The starting design is a 65-residue minibinder with two helices. Its first helix runs along a largely hydrophobic, helical stretch of the target, a DUF4164 domain-containing protein from Cyanophyceae, while its second covers the middle of that stretch.

Target: MNQLRRQLANAVERIKILELDLEPDGRISEAFSALEEHMDSRFDQMDSRFDRIENRLERMEHQFNRLQGKMEVMLESITGLGDLPEDET

Starting design: SLSPEERERRRRELRDALAEAFDLIGRAADLEAPDDPEASRQEREEAARSREEMLRYLDERARRS

This is the structural model for those sequences.
């Protein structure tokens, strides 16, 4: 996503430079300034969604690690090898 | 003060840069599609309208010059 965001900003800058002396009213450059702001907002929203997914994955990993630990304690209880660890967090 | 040849070259480059920018907008919509397909569709429709308008404007300017 950051590469795509950067590529779009570069393309818009090129458009603005190319239009500068060619079309004095700058209609395309003005439209792309508004579009760039819109796309920045969408990229920020996508970043927030990716952060939420990452946080979900971290919670799932933690839950998996706790489950795995409970299975190890159960196995140790069957074999008589050790103390029971603390439960989940 | 641009020569006519320089103006035409810049118009071609501007057309190419527009095509690149709208391709990048389409790829951004593709990234959003699994999560929010309606937003992705709306973005594609809005981008298509903007592209048509800008290309029409450039064609009109090229004919006048």
């Amino acid at each position: 996503m950051n590469q795509l965001r950067r590529q779009l900003a570069n393309a818009v800058e090129r458009i603005k430079i190319l239009e500068l002396d060619l079309e004095p009213d700058g209609r395309i450059s003005e439209a792309f300034s508004a579009l760039e702001e819109h796309m920045d907002s969408r990229f920020d929203q996508m970043d927030s969604r990716f952060d939420r997914i990452e946080n979900r994955l971290e919670r799932m990993e933690h839950q998996f690690n706790r489950l795995q630990g409970k299975m190890e304690v159960m196995l140790e209880s069957i074999t008589g090898l050790g103390d029971l660890p603390e439960d989940e967090t | 003060s641009l020569s006519p040849e320089e103006r035409e070259r810049r118009r071609r480059e501007l057309r190419d840069a527009l095509a690149e920018a709208f391709d990048l907008i389409g790829r951004a919509a593709d990234l959003e599609a699994p999560d929010d397909p309606e937003a992705s569709r709306q973005e594609r429709e809005e981008a298509a309208r903007s592209r048509e308008e800008m290309l029409r404007y450039l064609d009109e300017r090229a004919r006048r010059s």

Nothing here has been assayed: all structures and effects on binding are computed. Each design makes swaps in the template, the best binder so far.

## Design 1

Binder F22 rests on target F32, and binder L24 on target L4, Q7 and L8. What do F22→Y and L24→M do?

Result: The pair is predicted to be very damaging. No reliable pose emerges; a buried hydroxyl or a more flexible side chain could be responsible.

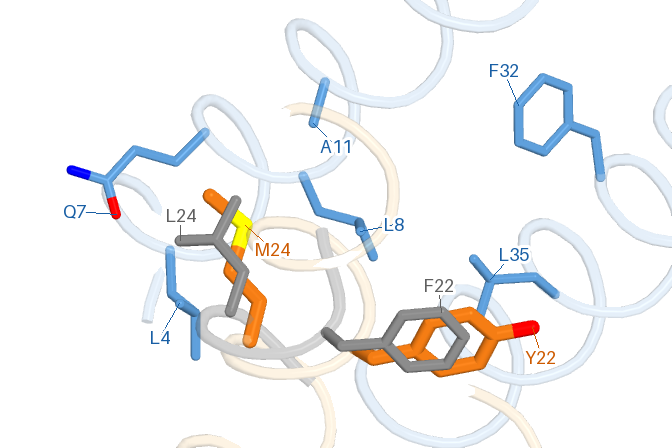
F22→Y and L24→M (old side chains gray, new orange) beside target L4, L8 and F32 (blue). Only one of the repeated predictions is pictured each time, with dashes for its possible hydrogen bonds; the discussion ignores those that don't recur across predictions.

## Design 2

Binder E32 forms salt bridges with target R42 and R49 and touches M46. Binder Y57 hydrogen-bonds to target D25 and contacts R27 and I28. How do E32→D and Y57→R fare?

Result: This is expected to be a weaker binder, and its placement is uncertain. Aspartate may fall short of the arginines, or the tyrosine ring may be missed.

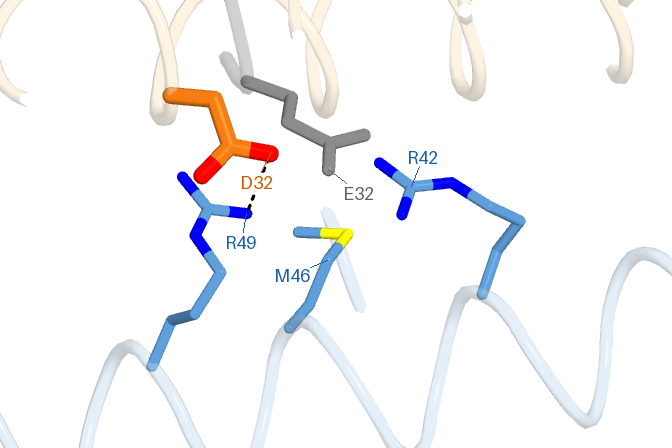
E32→D with target R42, M46 and R49.

## Design 3

Binder A17 touches target I15, while binder R44 has no lasting target contact. What follows from A17→Q and R44→K?

Result: The swaps are predicted to boost binding, and both enter the template. Q17 reaches target R14, I15 and L18, while K44 makes no steady contact and binder R61 loses its salt bridge to target D25. Glutamine's reach plausibly helps, though neither swap is tested alone.

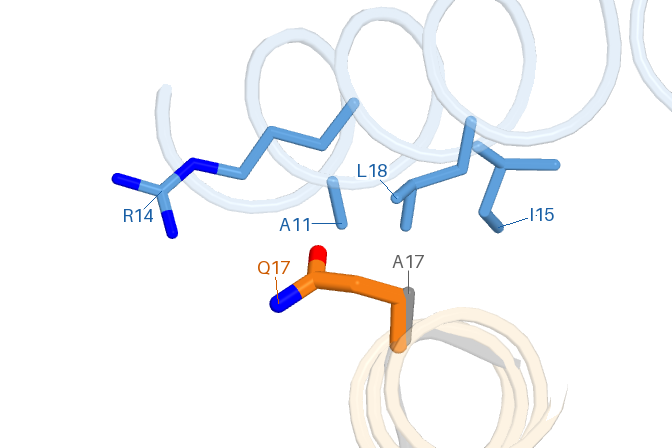
A17→Q with target R14, I15 and L18.

## Design 4

Binder R10 pairs with target D21 and touches L22; binder Q17 lies against target R14, I15 and L18. What about R10→Y with Q17→D?

Result: Binding is predicted to diminish sharply, with no dependable pose. Possible causes are removing a salt bridge and putting a charge beside hydrophobic residues.

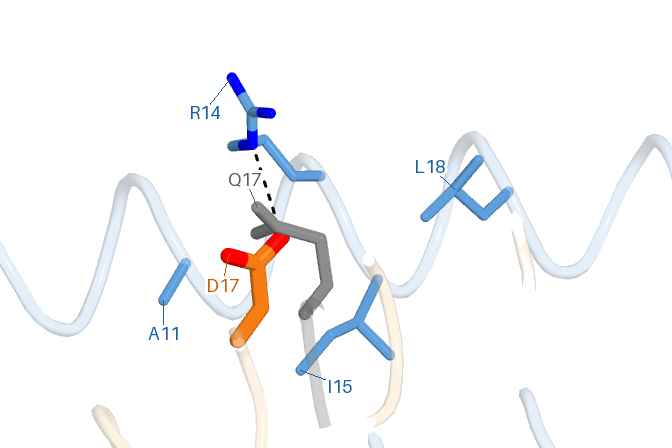
Q17→D with target R14, I15 and L18.

## Design 5

Binder L14 and Q17 both contact target I15 and L18, and Q17 also meets target R14. How do L14→I and Q17→A affect binding?

Result: They are predicted to be highly deleterious, leaving the complex unresolved. The starting design accommodates A17, so suspicion falls on isoleucine's branching near the backbone.

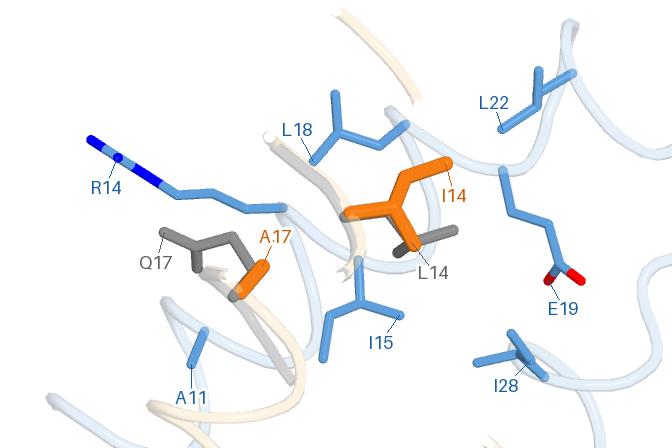
L14→I and Q17→A, overlaid on the earlier pose, with target R14, I15 and L18.

## Design 6

Binder L18 sits against target I15 and F32, and binder R27 against target L4. What happens with L18→F and R27→Q?

Result: A much weaker binder is expected, and it cannot be placed confidently. Phenylalanine may crowd its neighbours, but this pair alone cannot assign blame.

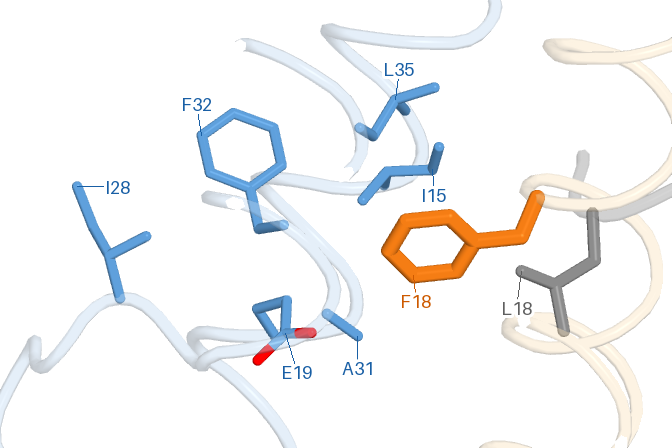
L18→F with target I15, I28 and F32.

## Design 7

Binder D35 forms a salt bridge with target R49. Binder E43 forms one with target R42 and hydrogen-bonds to H38. What do D35→L and E43→A bring?

Result: The combination is predicted to be advantageous and becomes the template. L35 nestles against target M46, R49 and F50, while A43 only grazes target R42. The added hydrophobic contact may outweigh the lost polar ones.

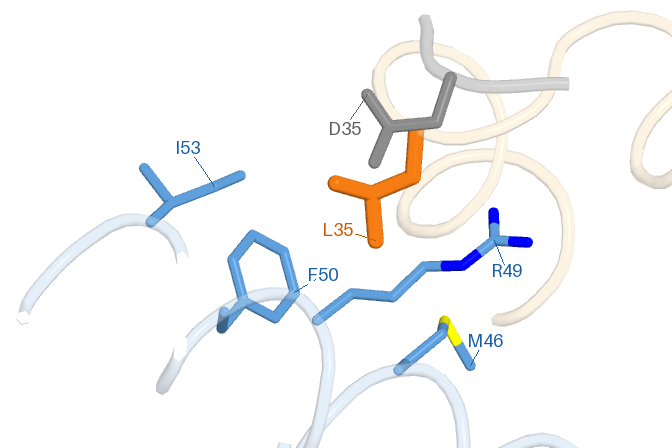
D35→L with target M46, R49 and F50.

## Design 8

Binder R27 leans on target L4. What does R27→Q do alone?

Result: It is predicted to be neutral, and the template keeps arginine. Glutamine also touches target L4, so the charge seems dispensable. This implicates L18→F in Design 6.

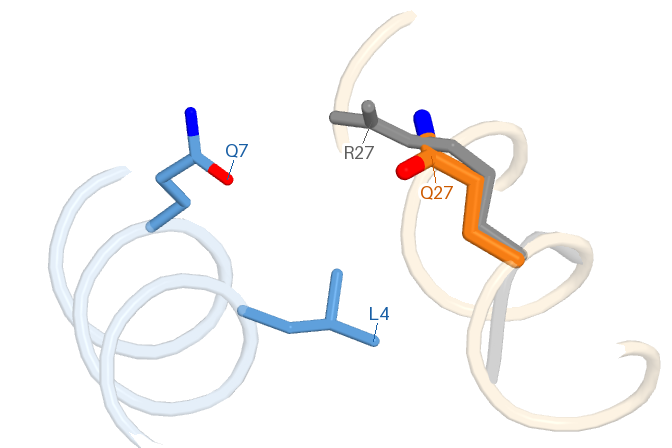
R27→Q with target L4 and Q7.

## Design 9

Binder L14 packs against target I15 and L18. How does L14→W fare?

Result: Tryptophan is predicted to be severely damaging, and no trustworthy pose remains. Its ring is probably too bulky; taken with Design 5, this suggests a site suited to leucine's shape.

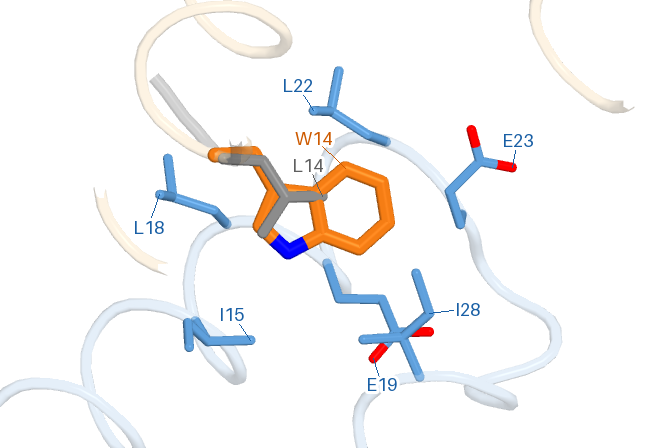
L14→W with target I15, L18 and L22.

## Design 10

Binder L18 now touches target I15, I28 and F32. What is the effect of L18→V?

Result: A stronger binder is expected, so V18 joins the template. Valine retains target I15 and F32. Binder E13 gains a salt bridge to target R14, and binder R10 gains packing against target L18 and D21. Meanwhile, binder Q17 leaves target L18, and binder R61 loses its bridge to target E23. A smaller side chain may let the helix settle more favorably.

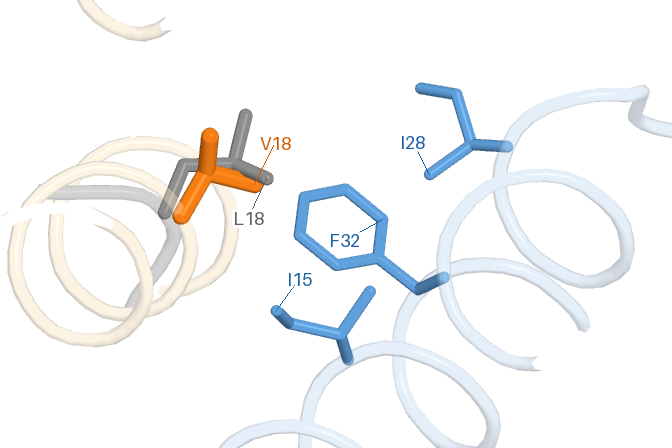
L18→V with target I15, I28 and F32.

## Design 11

D36, in the binder's loop, only brushes target R49. Does D36→L matter?

Result: The swap is predicted to be tolerated without benefit and is not kept. L36 stays peripheral, which may explain why. Binder L35 gains target I53 but loses M46, F50 and a backbone hydrogen bond to R49.

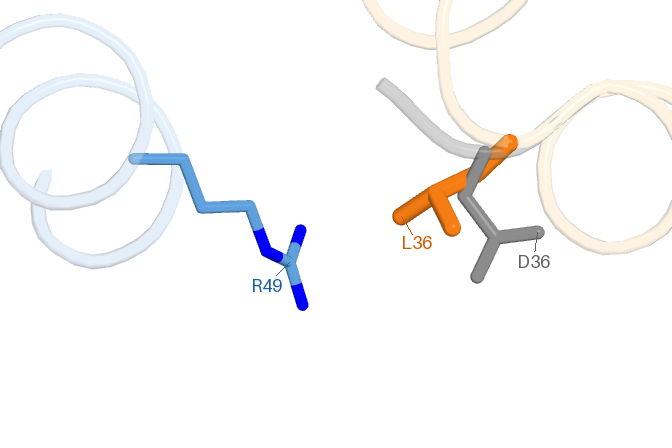
D36→L with target R49.

## Design 12

Binder Q17 contacts target R14 and I15. What does Q17→L change?

Result: Predicted binding stays about level, and Q17 remains. Leucine meets the same residues, suggesting that packing matters more here than the amide does.

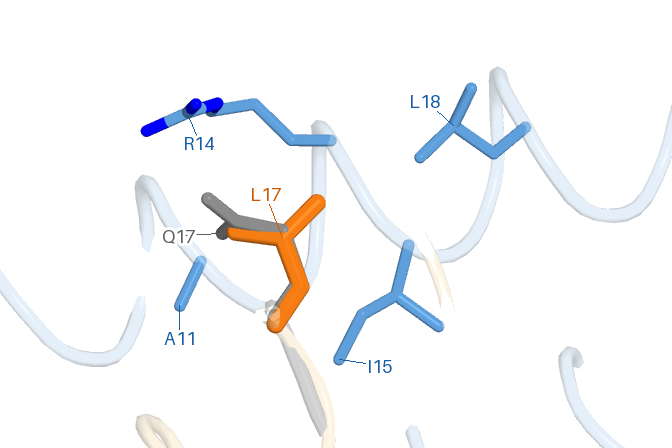
Q17→L with target R14 and I15.

## Design 13

Binder A21 lightly touches target L8, A11, I15 and F32. What comes of A21→W?

Result: It is predicted to diminish binding greatly. Tryptophan reaches target L8, A11, V12, F32, L35 and M39, but binder F22 and I25 lose target L35, and binder R7 loses target L22. Despite some gains elsewhere, the ring may wedge the helices apart.

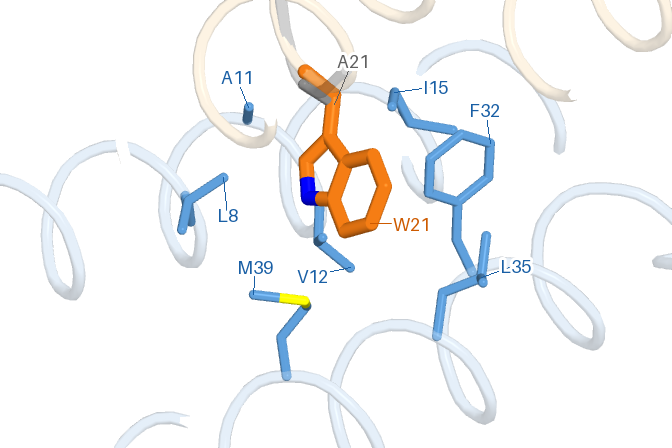
A21→W with target L8, V12, F32 and L35.

## Design 14

Binder R61, on the second helix, forms a salt bridge with target E19 and touches E23. How does R61→E fare?

Result: The reversal is predicted to be deleterious. E61 lies near target E23 and D25, and repulsion likely outweighs new salt bridges from binder R11 and D36 to target E23 and R49, respectively.

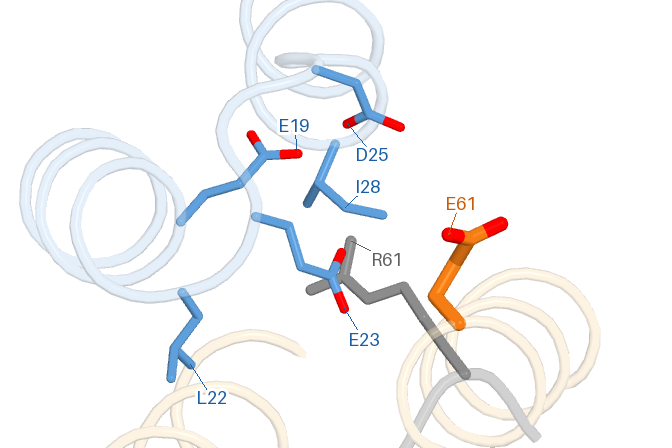
R61→E with target E19, E23 and D25.

## Design 15

Binder L24 contacts target Q7 and L8; binder L35 covers target M46, R49 and F50. What do L24→S and L35→N do?

Result: This is expected to be a far weaker binder, with no credible pose. Small polar groups probably cover these hydrophobic patches poorly, though their separate effects are unknown.

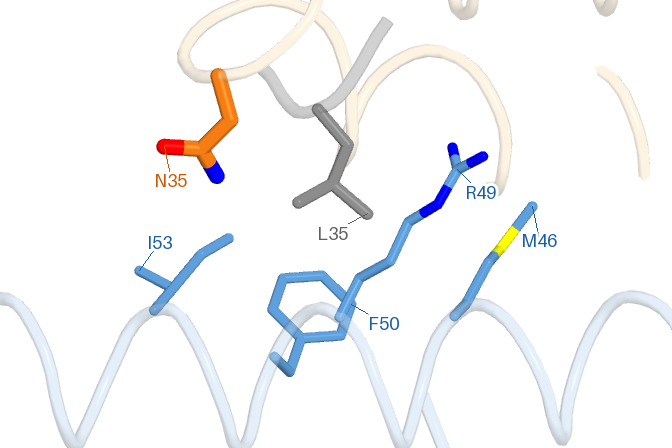
L35→N with target M46, R49 and F50.

## Design 16

Binder L58 touches target I28, while binder R61 engages target E19 and E23. What follows from L58→I and R61→W?

Result: Together they are predicted to be very damaging. I58 keeps target I28, and W61 shifts to target L22 without the salt bridge. Binder L2, R7 and R10 lose contacts, so tryptophan may displace the start of the first helix.

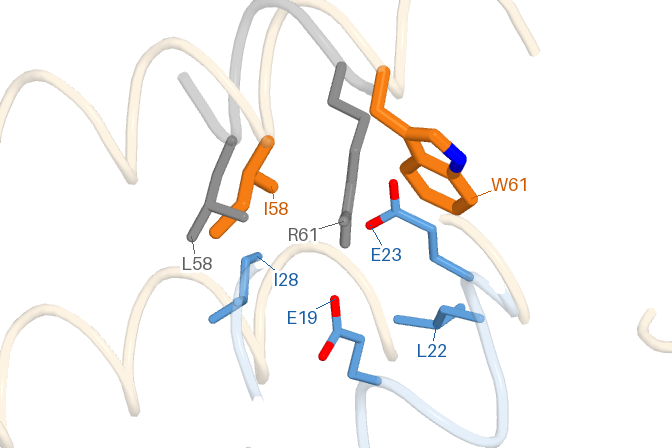
L58→I and R61→W with target E19, L22, E23 and I28.

## Design 17

Binder A21 skims target L8, A11, I15 and F32, and binder R61 pairs with target E19. What about A21→F with R61→I?

Result: Predicted binding diminishes steeply. F21 meets target L8, V12, F32 and L35, but binder I25 loses target L35, and I61 scarcely reaches target I28. Crowding, the missing charge, or both could be responsible.

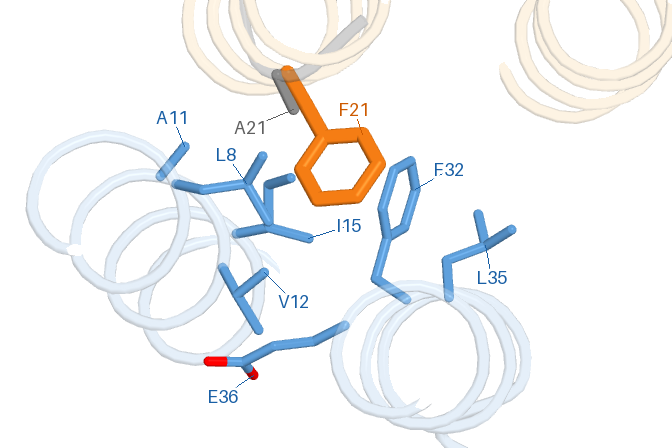
A21→F with target L8, V12, F32 and L35.

## The final template

The best overall is Design 10: SLSPEERERRRRELRDQVAEAFDLIGRAADLEAPLDPEASRQAKEEAARSREEMLRYLDERARRS

It carries A17→Q, L18→V, D35→L, E43→A and R44→K, and is expected to be a much stronger binder than the starting design, with a confidently modelled interface.

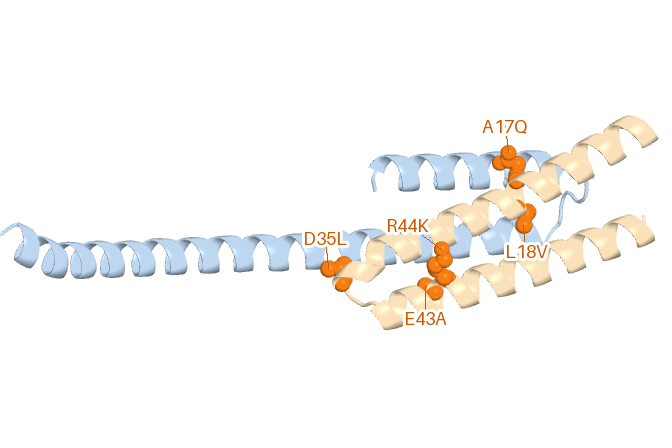
The final complex, with the target pale blue, the binder pale orange and side chains changed from the start as orange spheres.

The predictions favor a closely fitted hydrophobic face on the binder's first helix: leucine at 14 and compact valine at 18 against target I15, alanine at 21, and leucine at 35 against target M46 and F50. Binder F22, L24 and I25 extend this face over target L8, F32 and L35, while binder M54, Y57 and L58 cover target I28. Position 17 accepts glutamine or leucine, and positions 27 and 36 also allow some variation.

Around that face, the predictions favor complementary charges: binder R10 and R61 opposite target D21 and E19, and binder E13 and E32 opposite target R14 and R42. They argue against large aromatics at 14, 18 and 21 and an acid at 61. Less certainly, since the swaps come paired, they also disfavor small polar residues at 24 and 35.